# A helical minibinder against a bacterial DUF2190 family protein

The starting design was an 88-residue helical minibinder that laid its first two helices across the strands and loops of its target, a bacterial DUF2190 family protein.

Target sequence: MPALTGPYDPQDKPGELVSYRVGANAVIHKGALVSVRSDGYAYPSRSGTSSDVFVGVAFESADNTGGAAGAKSVRVWKSGTYVYNGSGFTQASIGQAMYAADDNTLTTTATNNQLVGYVVEVLSSTQARIRIDNAVR

Starting binder: GLSPEAEREFLEVTRAAAKILRAFQRNAREDGLSPAERREEAREFLRNQVRFLRAFAREHGVSERRLIRRFFELLREEGLGGLRELLQ

This is the structural model for those sequences.
Amino acid sequence: MPALTGPYDPQDKPGELVSYRVGANAVIHKGALVSVRSDGYAYPSRSGTSSDVFVGVAFESADNTGGAAGAKSVRVWKSGTYVYNGSGFTQASIGQAMYAADDNTLTTTATNNQLVGYVVEVLSSTQARIRIDNAVR
Amino acid sequence: GLSPEAEREFLEVTRAAAKILRAFQRNAREDGLSPAERREEAREFLRNQVRFLRAFAREHGVSERRLIRRFFELLREEGLGGLRELLQ
Repeated sequence: MPALTGPYDPQDKPGELVSYRVGANAVIHKGALVSVRSDGYAYPSRSGTSSDVFVGVAFESADNTGGAAGAKSVRVWKSGTYVYNGSGFTQASIGQAMYAADDNTLTTTATNNQLVGYVVEVLSSTQARIRIDNAVR
Repeated sequence: GLSPEAEREFLEVTRAAAKILRAFQRNAREDGLSPAERREEAREFLRNQVRFLRAFAREHGVSERRLIRRFFELLREEGLGGLRELLQ
């Protein structure tokens, strides 16, 4: 027996930008790759931490220097295409999965890194445009 | 050797690779990775870089072996030594 007997308002919000509370002392620059860590707060993306979850690209800067966890928030893009740095891109890189090496750098190395998107344009051997999927978190 | 433009590209790619390898190391204390897991991460990355360098060397008519050796020498000069051994 379903629980609903009529219309329900799920308090919908647009999904293009999502706000996350920023970690203590974290500084997130506009355009950065952003991840949520195991404490539930947003930080600049980094490599090598299996518990981090990629959540999107910073729409705006958020500087929580000297602030407690959650004292600032940052909106992030959940979709779109963005140019980041890396190494060894060729035209054959189109469609390759990319992982965060840091908040501005991509790697093809999946081991211990968070998936951020797929290459849609190669600008040079050291710069590629990726499409981020609608980030699950 | 490489033309001036190809030399610039090679150095740019090498510098970017060094940045990525340092990023892999930066969170060593916080990420809980074993030494074996770190070696596998670096190995996976370097295998792909060597693949790129072989294609790059062929495109520019230079020795693959010499270019790859030079790549690892430059990494060593940046404090990223001992990495060639990961590829045997």

Helix 1 ran from E9, against target S125, to E30 and D31, at the target's R46–T49 loop. Between them, binder I20 rested on target G86, A101 and T105, and binder F24 on target S47, T107 and T109. Helix 2 offered hydrogen bonds from E41, E44, N48 and Q49, and set F52 against target G88, T90 and S125. All the structures and effects on binding described here were predicted by a model, and none was measured in a laboratory.

Each round made substitutions in the parent, meaning the best design up to that point.

## Around the target's T105–T111 stretch

In round 1, K19Y/F45R scored far below the parent. Binder K19 had hydrogen-bonded to target T105, and F45 had grazed target T107 and T109. The variant could not be placed reliably. Losing the lysine's bond or putting a charge at a hydrophobic position could each have been responsible.

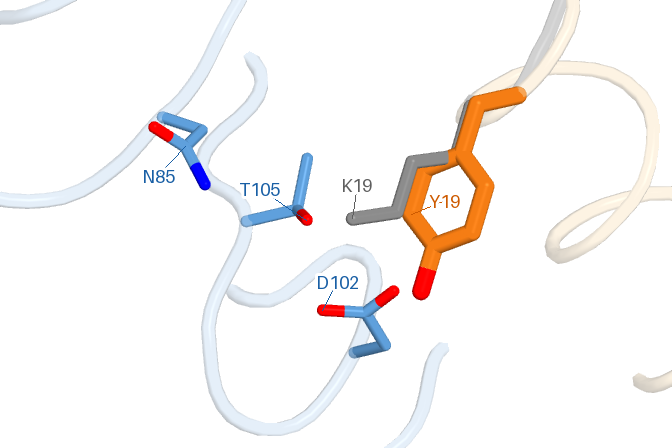
K19Y near target N85, D102 and T105, with the variant laid onto the parent's pose, the old side chain gray, the new one orange and target residues blue. The close-ups each come from a single predicted structure, whose polar contacts are dashed; the text follows the consensus of the predictions, so the two can differ.

Round 2, F45I/Q49S, scored below the parent. Isoleucine brushed target T107 and T109 much as phenylalanine had, but serine, probably too short, lost the glutamine's hydrogen bond and packing with target S87. Binder N48 switched its bond from target T108 to the S87 backbone, and binder E44 let go of target A110.

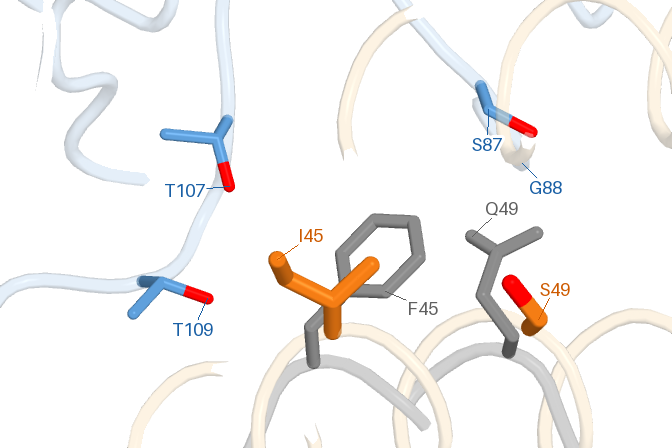
F45I/Q49S with target S87, G88, T107 and T109.

E44L/F52H, in round 3, scored far below the parent. Binder E44 had hydrogen-bonded to target T111 and the A110 backbone, which a leucine side chain cannot do, and histidine was a more polar replacement for the F52 ring. No dependable pose emerged to show which loss mattered.

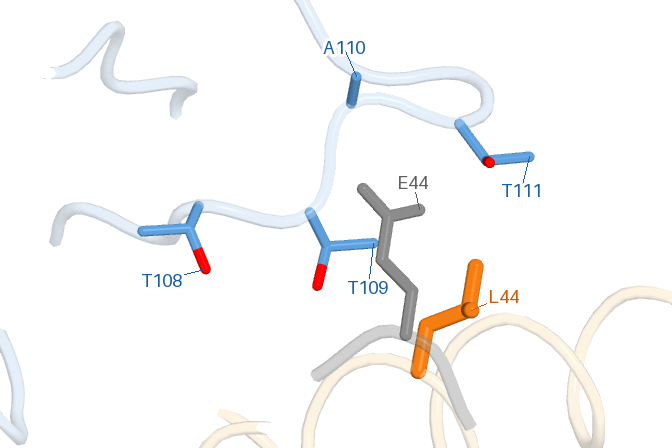
E44L with target T108, T109, A110 and T111.

Round 4 tried F24L/D31I, which scored below the parent. Of the three target residues under binder F24, leucine kept only T109, suggesting that the broad ring covered this surface better. Binder I31 stayed on target G48 while trading T49 for N112, and binder E41 gained packing against target T109.

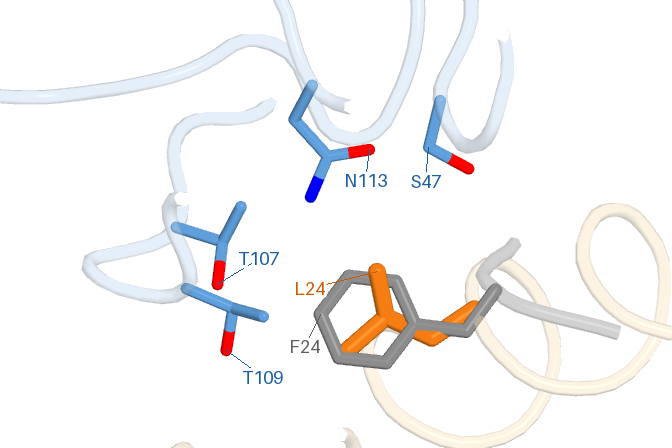
F24L with target S47, T107, T109 and N113.

## Along the face of helix 1

In round 5, V13H/A16L scored far below the parent. Binder H13 lay against target S87 but lacked the backbone hydrogen bond that valine had made there. Binder L16 left S87 for target N85, G86 and T126. Binder I20 also lost target G86, and E44 its bond to target A110, as though the added bulk had shifted the helices.

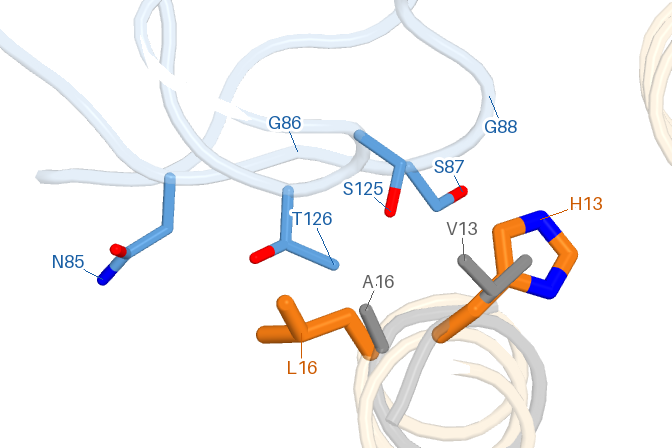
V13H/A16L with target N85 through G88, S125 and T126.

The round 6 pair, E12N/N27Y, scored far below the parent. Binder N12 kept only a glancing contact with target T126. Binder Y27 spread over target R46, S47 and D102 but gave up the asparagine's hydrogen bond to the S47 backbone, which may have been worth more than the extra surface.

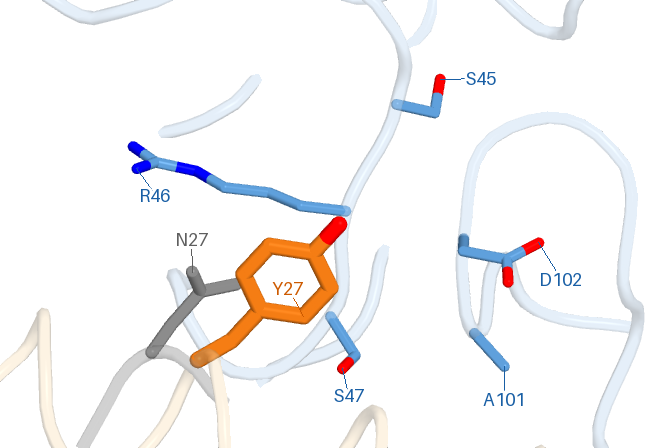
N27Y with target R46, S47 and D102.

Round 7 brought I20L/N27I and scored far below the parent. It reshaped the side chain seated on target G86, A101 and T105 and removed the amide that bonded to target S47. With no trustworthy pose for the variant, either change remained a plausible cause.

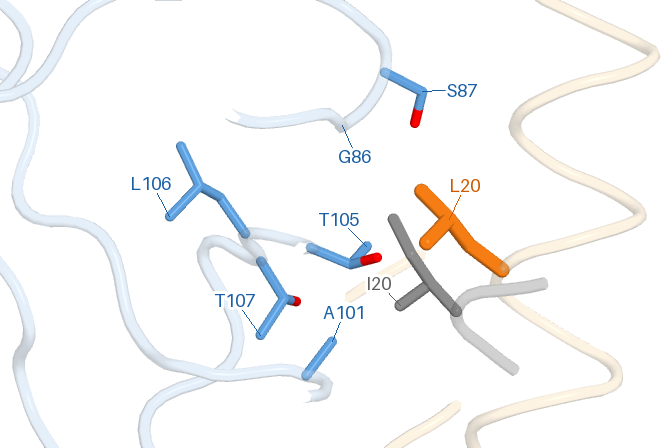
I20L with target G86, A101, T105 and T107.

V13L/N48H scored below the parent in round 8. Binder L13 preserved the backbone bond to target S87, whereas H48 only skimmed target T108, to which asparagine had hydrogen-bonded. That lost bond seemed the likelier explanation.

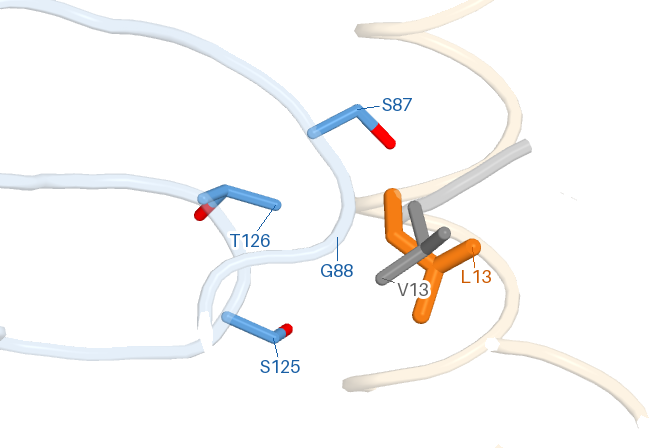
V13L with target S87, G88, S125 and T126.

In round 9, E12Y/A23Q scored far below the parent. Despite its size, tyrosine hardly reached target T126. Binder Q23 leaned on target D102, and the alanine's backbone bond to target S47 disappeared, perhaps because a small residue let the helix approach that loop more closely.

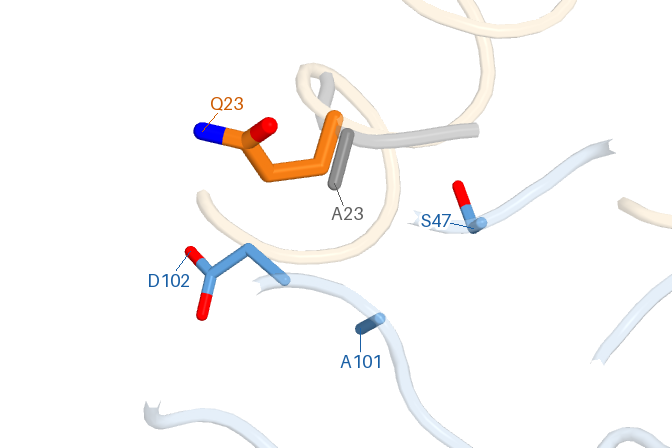
A23Q with target S47, A101 and D102.

Round 10, A16M/E59A, scored above the parent, and both substitutions were carried forward. Binder A16 had touched only target S87; methionine kept that contact and added N85, G86 and T126. Leucine, alongside V13H, had reached the same three but lost S87, so a flexible, unbranched chain may have fitted better. Binder position 59 made no lasting contact before or after, which made M16 the likelier contributor, although it was never tested alone.

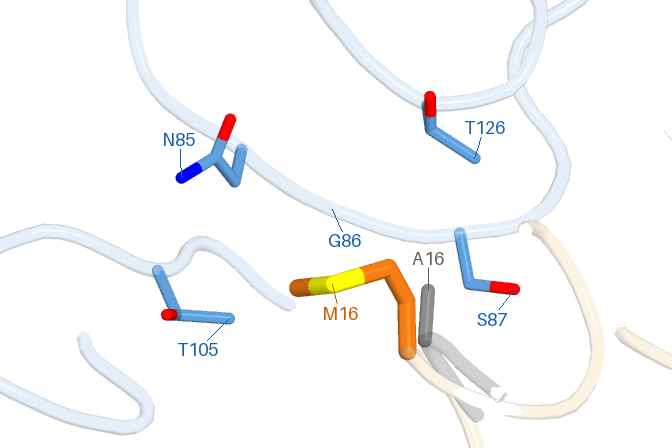
A16M with target N85, G86, S87 and T126.

## The target's R46–T49 and T109–N113 loops

In round 11, D31N/E41Q scored above the parent and took its place. Binder D31 had simply rested on target G48 and T49, whereas asparagine hydrogen-bonded to target R46 and the G48 backbone. Binder E41 had only marginal contacts in this parent, but glutamine bonded to target N113 and the T111 backbone. Amides can donate hydrogen bonds as well as accept them, which may have suited these loops.

The surroundings adjusted too. Binder F24 gained target A101, L33 gained target G48, and N27 moved its bond from the backbone of target S47 to the side chain. Salt bridges from binder K19 to target D102 and from binder E30 to target R46 were lost.

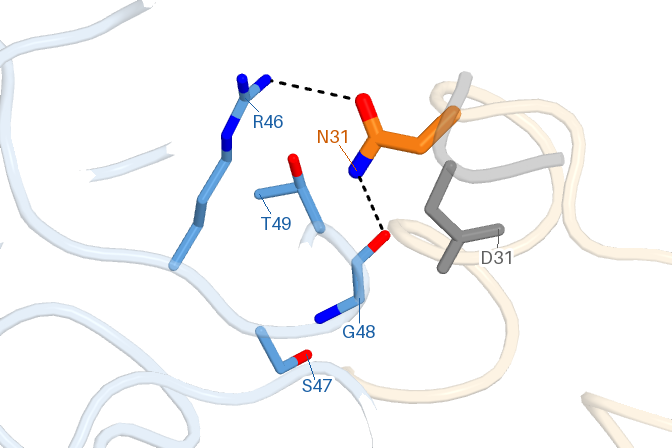
D31N with target R46, S47, G48 and T49.

Round 12, F24Y/R84E, scored below the new parent. Tyrosine added hydrogen bonds to target T107 and T109 but lost the packing against target A101. Binder position 84, on helix 4, had no stable contact with the target in either form.

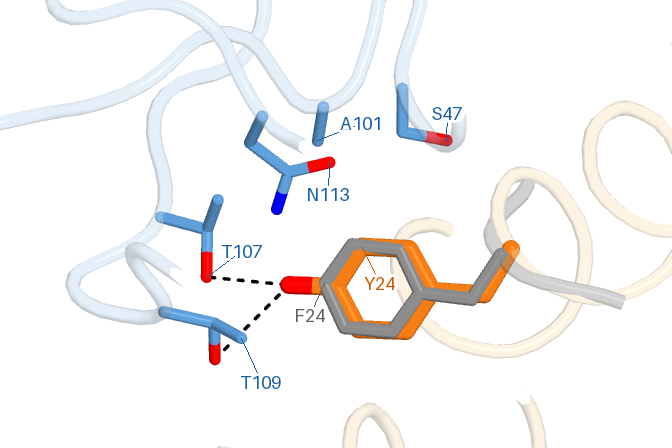
F24Y with target S47, A101, T107 and T109.

F24Y/N48D followed in round 13 and scored below the parent. Binder Y24 made the same exchange of contacts, D48 kept the hydrogen bond to target T108, and L33 slipped off target N112. Suspicion fell on the shared tyrosine, whose hydroxyl may have cost more to strip of water than its bonds repaid.

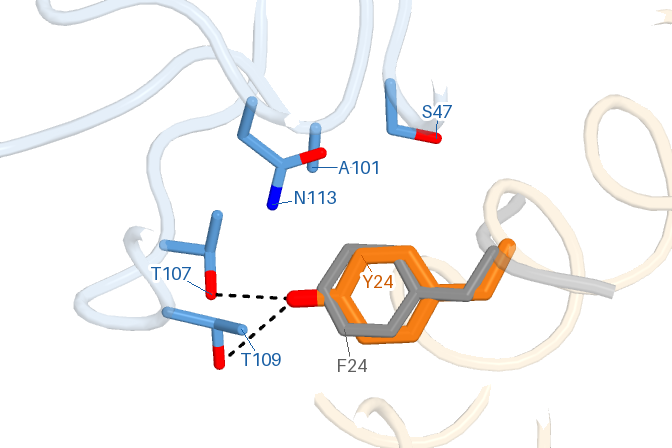
F24Y among target S47, A101, T107, T109 and N113.

## Outlying positions and the patch around target A101

In round 14, R51K/R76D scored about level with the parent, which was retained. Neither binder position engaged the target steadily before or after, consistent with the neutral result.

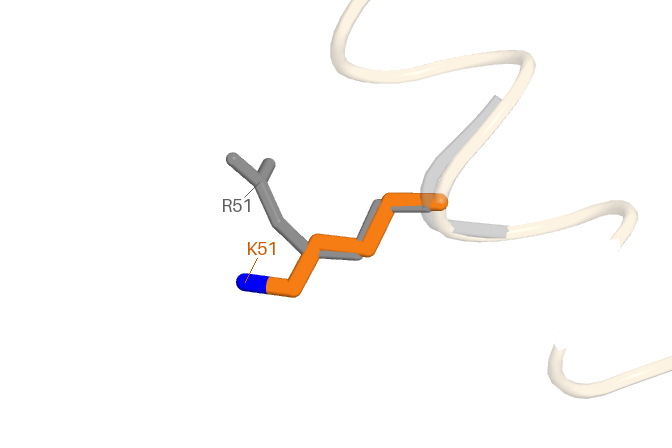
R51K, with no target residue near enough to be drawn.

Round 15 tested I20Y/N31R, which scored far below the parent. The model found no convincing placement. Tyrosine may have been too large for the isoleucine's seat on target G86, A101 and T105, while arginine would have brought a like charge toward target R46 in place of a hydrogen-bonding amide.

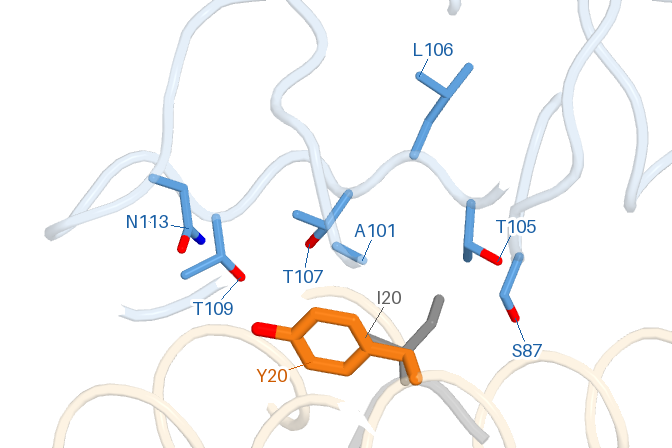
I20Y with target S87, A101, T105 and T107.

In round 16, F24Y/E73R scored far below the parent. Tyrosine again bonded to target T107 and T109 and lost A101, while binder K19 gained a bond to target N104. Binder position 73, on helix 3, held no consistent contact, so the contacts did not explain why this drop exceeded those of the other F24Y variants.

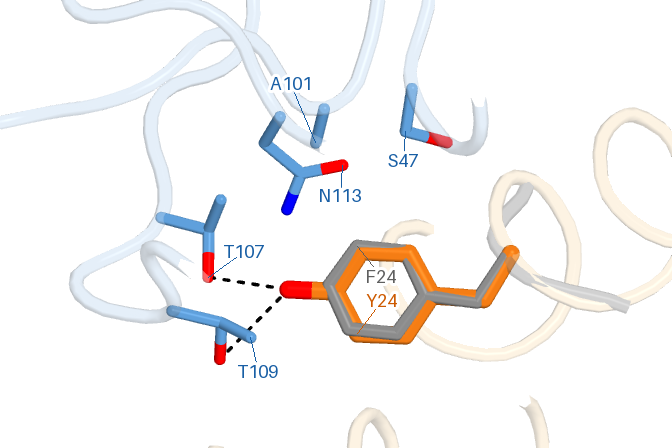
F24Y beside target S47, A101, T107 and T109.

## The interface as a whole

The best design was the one from round 11, carrying A16M/D31N/E41Q/E59A. It scored far above the starting design, and its interface was predicted with confidence.

Final binder: GLSPEAEREFLEVTRMAAKILRAFQRNARENGLSPAERREQAREFLRNQVRFLRAFARAHGVSERRLIRRFFELLREEGLGGLRELLQ

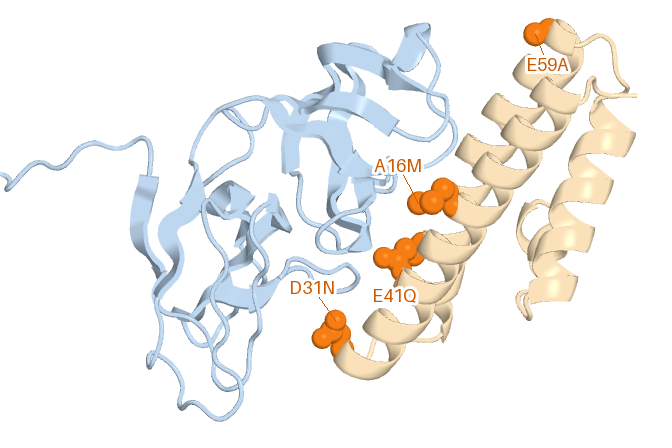
The final complex, with the target pale blue, the binder pale orange and side chains that differ from the start as orange spheres.

The predictions favored a closely fitted hydrophobic strip on binder helix 1: methionine at 16 across target N85–S87 and T126, isoleucine at 20 over target G86, A101 and T105, and phenylalanine at 24 against target S47, A101, T107 and T109. Binder F52 added an aromatic contact from helix 2.

Around that strip they favored hydrogen-bonding side chains, mostly amides: binder N27 and N31 for the target's R46–G48 loop, Q41 and E44 for target A110, T111 and N113, N48 for target T108, Q49 for target S87, and K19 for target T105.

Because substitutions came in pairs, the cautions about single positions are inferences. The predictions argued against leucine or tyrosine at binder positions 20 and 24, larger residues at 13 and 23, and hydrophobic replacements for the hydrogen-bonding residues. At position 24, even added hydrogen bonds went with weaker predicted binding each time, and the plain phenyl ring was preferred.